Designing a minibinder against the iron chaperone of Ruoffia tabacinasalis

The surface covered by the binder on this iron chaperone is a stretch of beta strands bordered by loops. The strands present serines, a histidine, an arginine and several hydrophobic side chains, while the loops supply two tryptophans. The binder is a helical protein of 70 residues. All structures and binding outcomes described here are computed predictions, not measurements.

Target sequence: METFEEYLNTMGDPEHKEKLTEILVWVKEHYPNLNTRIAWNQPMFTNEGTYIIGFSHSKGHISLAPEVKPIKEFKEEIEALGLSHTNNIIRIKWTDPTPFSLIDTLIKYNLEDKAGYTKFWR

Starting binder sequence: NNEEENYTEEQRRILRRYKRRLRRALRRGDLRRAARLFKELPEINVDLWWAALQWVAQTFGPEELDELLV

In the starting design, the first running best, binder helix 3 lays D47 and W50 against the strands. Helices 2 and 4 reach target W40, helix 4 also meets target W121, and the binder's N-terminal loop runs beside target T86.

1. D47T+L53S is expected to reduce affinity greatly. Both sites lie in helix 3, where D47 hydrogen bonds to target H61 and S63 and forms a salt bridge with R91, while L53 rests against target W40 and W121. Losing both a charge and hydrophobic bulk is a plausible cause, but the variant cannot be placed reliably on the target, so its contacts are unknown.

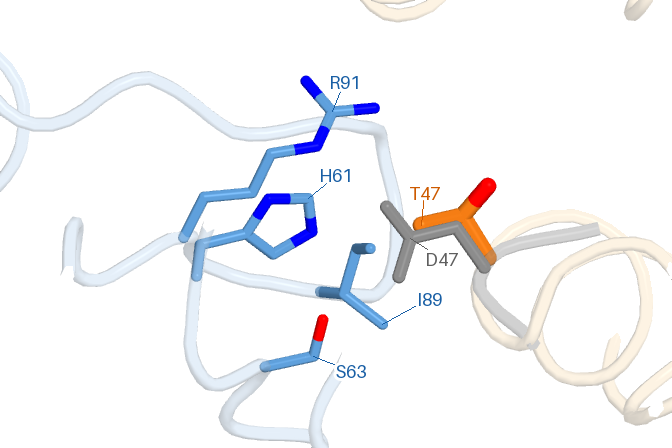
D47T is shown with the variant laid onto the earlier pose, the old side chain gray, the new one orange, and target H61, S63, I89 and R91 blue. Dashes in these pictures mark polar contacts in a single prediction; a bond that most other predictions lack is treated as absent in the text.

2. N6G, in the N-terminal loop, is computed to be favorable and becomes the running best. Glycine keeps the backbone hydrogen bond to target R91 but gives up the asparagine's contacts with target H85 and T86. Lost contacts do not explain a gain; perhaps glycine lets the loop settle with less strain.

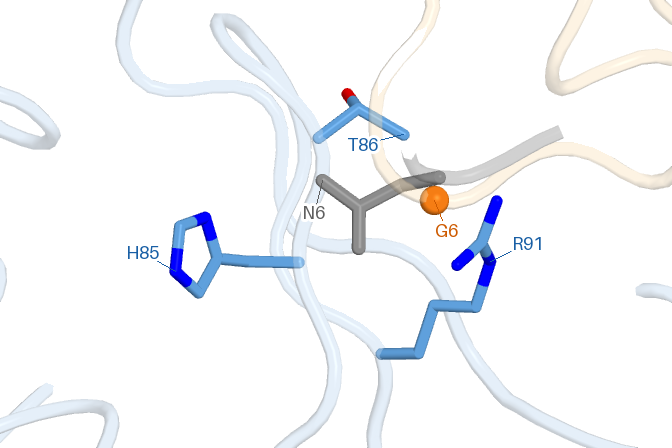
N6G is shown beside target H85, T86 and R91.

3. G6Q+W49V gives a poorer predicted binder. The glutamine touches target T86 and hydrogen bonds to the backbone of N87. In helix 3, valine only grazes target Q42, whereas tryptophan covers both Q42 and W40. Either the lost packing or the loss of glycine's flexibility could be responsible.

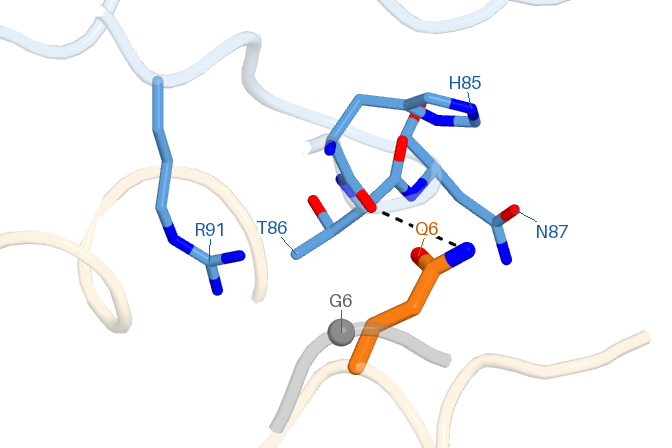
G6Q is shown with target H85, T86, N87 and R91.

4. E5H+F38H is computed to be unfavorable. Loop residue H5 sits more closely against target H85 and T86 than the glutamate does, and H38 in helix 2 still meets target W40. However, binder W50 and Q54 lose contacts with target N88, and the more polar histidine may suit the tryptophan less well than phenylalanine.

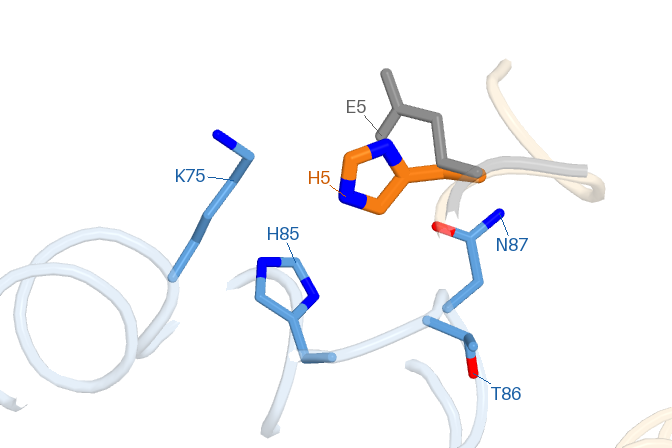
E5H is shown near target K75, H85, T86 and N87.

5. E3S+W49Y is expected to reduce affinity. Loop position 3 hardly reaches target N87 with either side chain, and Y49 lies against target W40 and Q42 just as tryptophan does. The contacts offer no clear explanation.

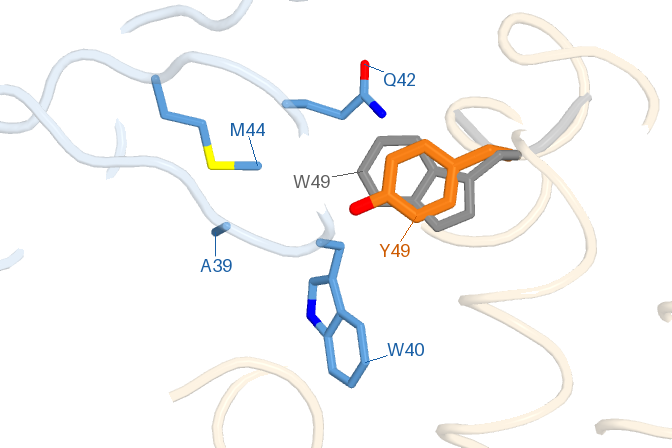
W49Y is shown with target A39, W40, Q42 and M44.

6. Y7L+F38Y makes a much poorer predicted binder. Loop position 7 still touches target T86 and position 38 still touches target W40, but binder W50 and Q54 again lose their contacts with target N88. Removing the loop's aromatic ring or adding a hydroxyl in helix 2 may disturb the seating of helix 3.

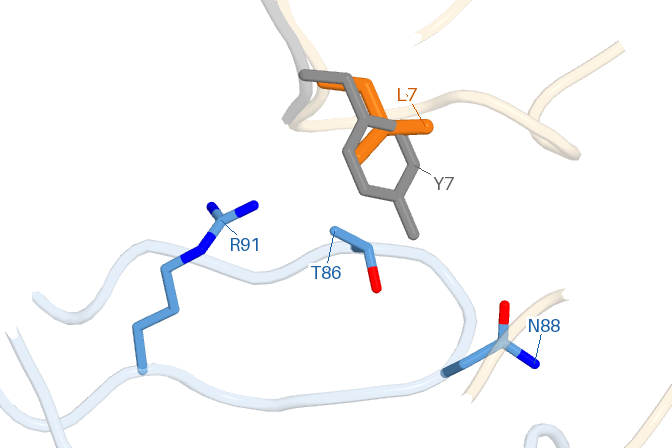
Y7L is shown beside target T86, N88 and R91.

7. W49M+Q54E is expected to enhance affinity, and both helix 3 mutations join N6G in the running best. Methionine retains target Q42 but lets go of W40. The glutamate stays against target V68 and trades contact with N88 for a hydrogen bond to W121. A carboxylate is a good acceptor for an indole NH, which may help, although neither mutation is tested alone.

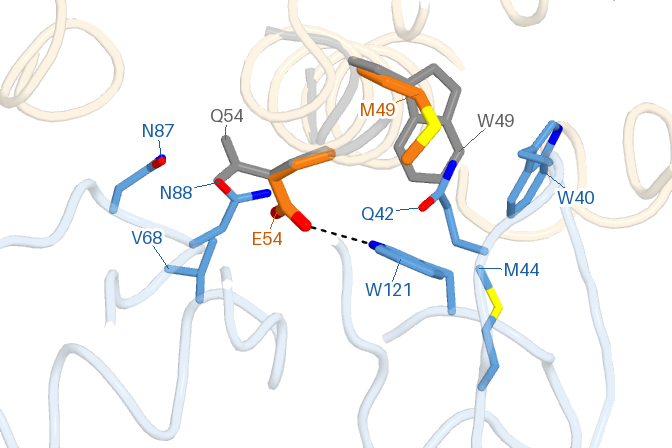
Q54E and W49M are shown among target W40, Q42, M44, V68, N87, N88 and W121.

8. D47N+L53I is computed to be strongly unfavorable. I53 preserves contact with both target tryptophans. N47 keeps the hydrogen bond to target S63 but loses H61, I89 and the salt bridge to R91. Since asparagine is nearly the shape of aspartate, the missing charge is the likely problem, though isoleucine may contribute.

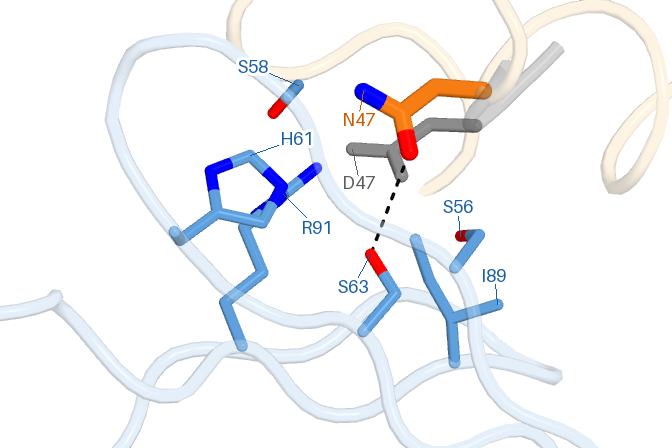
D47N is shown with target S56, S58, H61, S63, I89 and R91.

9. W50Y+E63D leaves predicted affinity about the same, so neither mutation is kept. Tyrosine covers less of the strands than tryptophan, yet preserves the hydrogen bond to target S56 and packing against A65 and I89. In helix 4, D63 adds a salt bridge to its contact with target K119. The two effects may be small or may cancel.

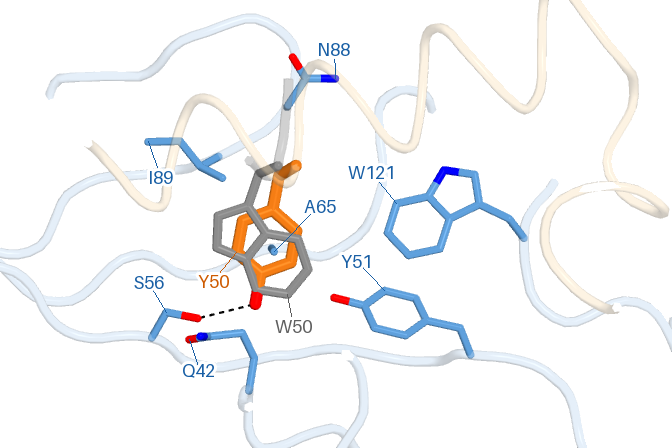
W50Y is shown among target Q42, Y51, S56, A65, N88, I89 and W121.

10. L65I, in helix 4, is computed to be neutral and is not carried forward. Isoleucine reaches target W40 as well as W121, while binder P62 loses contact with W121. This hydrophobic patch seems to accept either isomer.

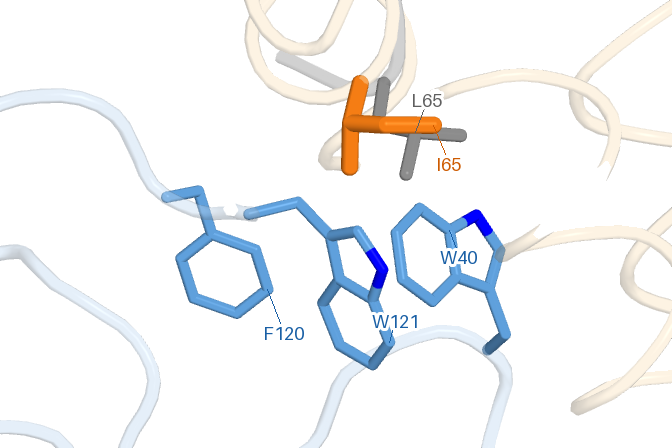
L65I is shown beside target W40, F120 and W121.

11. Y7F+K39V is a comparable predicted binder, and the running best stands. Phenylalanine rests on target T86 as tyrosine does, suggesting that the hydroxyl is dispensable. In helix 2, valine replaces a lysine with no stable partner and merely brushes target W40 and N41.

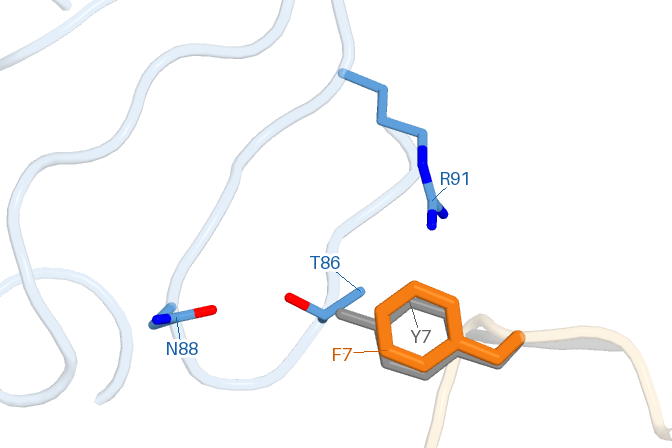
Y7F is shown with target T86, N88 and R91.

12. E3D+Y7Q is expected to reduce affinity. Neither new loop residue holds a lasting contact, so the packing against target T86 disappears, as does the backbone bond from binder G6 to target R91. Together with trials 6 and 11, this suggests that an aromatic ring at position 7 helps seat the loop, although each test includes a second mutation.

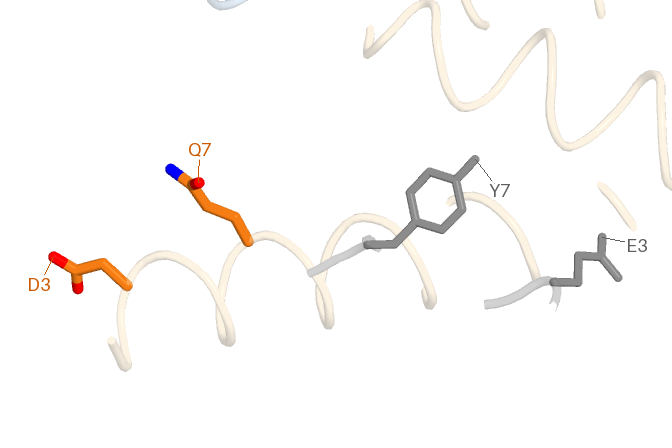
Y7Q and E3D are shown with the old binder laid onto the new pose and no target residue near enough to draw.

13. F38L+L65I brings no appreciable change in predicted affinity and is set aside. L38 has only marginal contact with target W40, while I65 again reaches both target tryptophans. Either the ring at position 38 matters little or the isoleucine compensates for it.

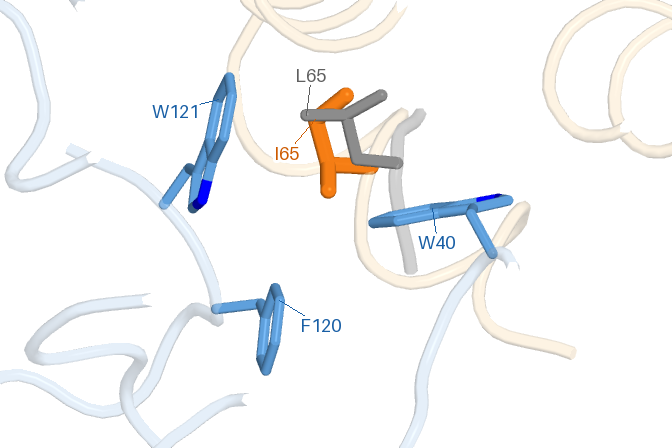
L65I is shown against target W40, F120 and W121.

14. D47V+D66R yields a far poorer predicted binder. Valine retains contact with target I89 but cannot bond to H61, S63 or R91. In helix 4, R66 loses the aspartate's faint contact with target F120. All three variants lacking D47 fare very badly, which implicates its polar network, even though none isolates it.

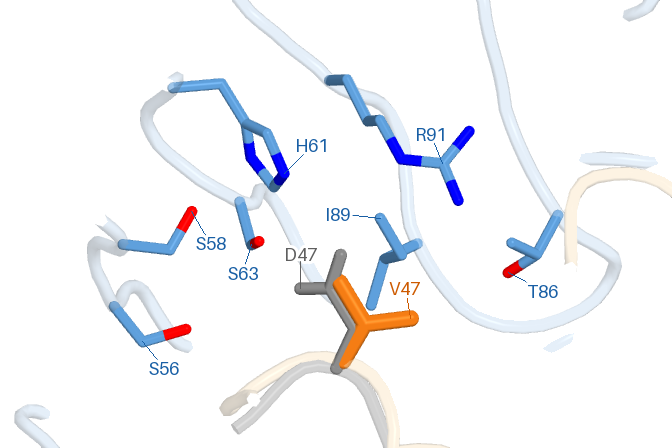
D47V is shown with target S56, S58, H61, S63, T86, I89 and R91.

15. A57L+L69G is computed to be roughly neutral, leaving the running best in place. L57 in helix 3 meets target W121 as alanine does, while G69 in helix 4 surrenders most of the leucine's packing against target W40 and F120. New contacts from binder M49 to target W40 and from binder E54 to target N87 may offset the loss.

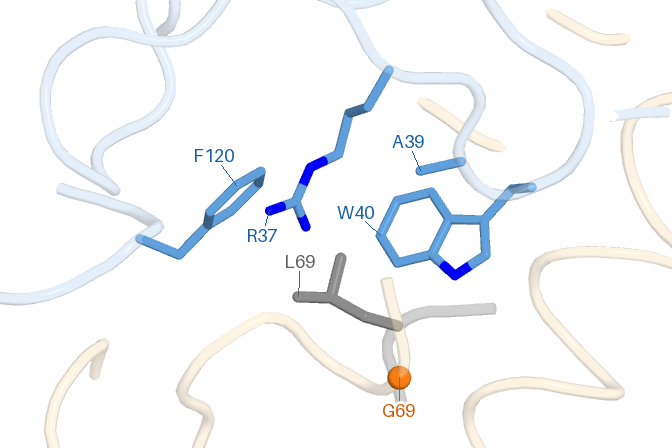
L69G is shown near target R37, A39, W40 and F120.

16. A35N+W50Y is a better predicted binder and becomes the running best. In helix 2, asparagine hydrogen bonds to target W40, where alanine has no stable contact, and nearby binder K39 and P42 settle against target W40 and Q42. Y50 keeps its links to target S56, A65, N88 and I89. Because W50Y brings no gain in trial 9, N35 is the likelier source of improvement.

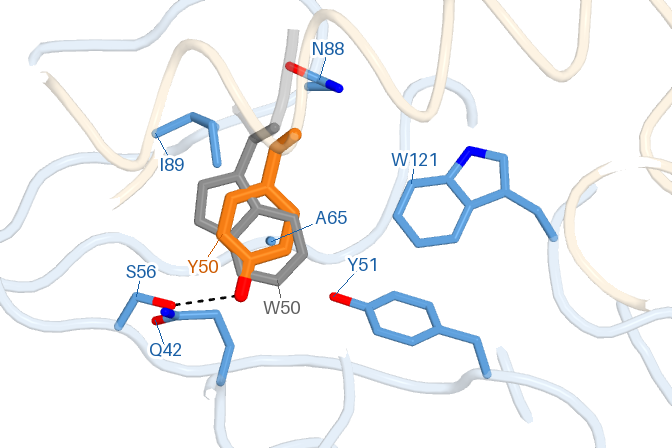
W50Y is shown with target Q42, Y51, S56, A65, N88, I89 and W121.

17. E63D alone is expected to leave affinity essentially unchanged and is not kept. The shorter acid again forms a salt bridge with target K119. Such a pair at the edge of an interface may repay little more than the cost of displacing water.

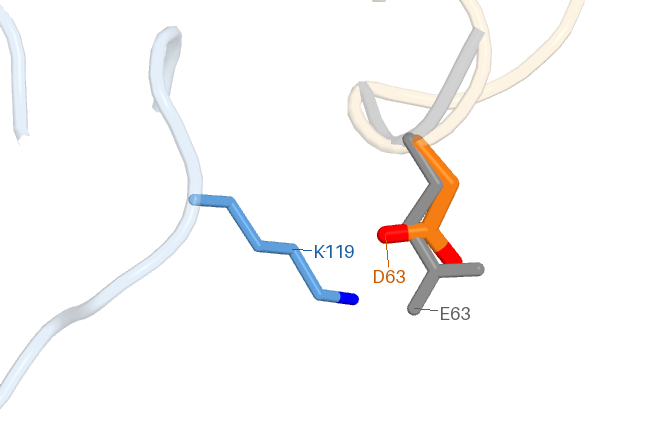
E63D is shown beside target K119.

The overall best is the design from trial 16, carrying N6G+A35N+W49M+W50Y+Q54E. It is a far better predicted binder than the start, and its interface is modelled with confidence.

Final binder sequence: NNEEEGYTEEQRRILRRYKRRLRRALRRGDLRRANRLFKELPEINVDLMYAALEWVAQTFGPEELDELLV

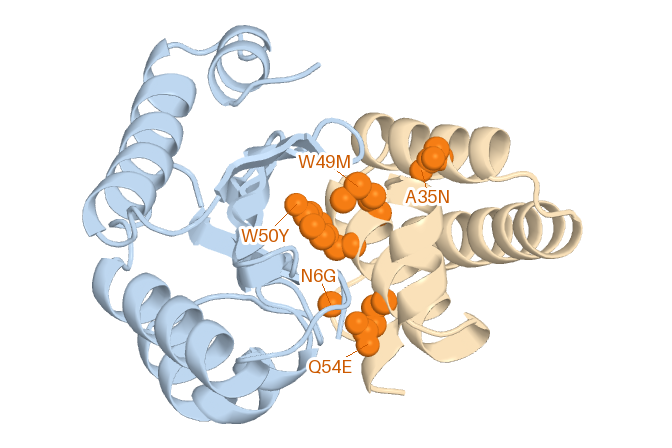
The final complex is shown with the target pale blue, the binder pale orange, and side chains that differ from the start as orange spheres.

Against this target, the predictions favor an interface carried by binder helix 3. It needs aspartate at position 47, facing target H61, S63 and R91, and an aromatic residue at 50 that can hydrogen bond to target S56 while covering A65 and I89. Leucine at 53 spans the two target tryptophans, and methionine at 49 with glutamate at 54 is favored as a pair.

Around that core, the predictions favor glycine at binder position 6, an aromatic ring at 7, asparagine at 35 as a partner for target W40, and nonpolar side chains at 38 and 65. They argue most strongly against removing the charge at 47 and, more tentatively, against polar rings at 38 or valine or tyrosine at 49. Helix 4 appears tolerant, and extra contacts from its positions 63 and 65 bring no predicted gain.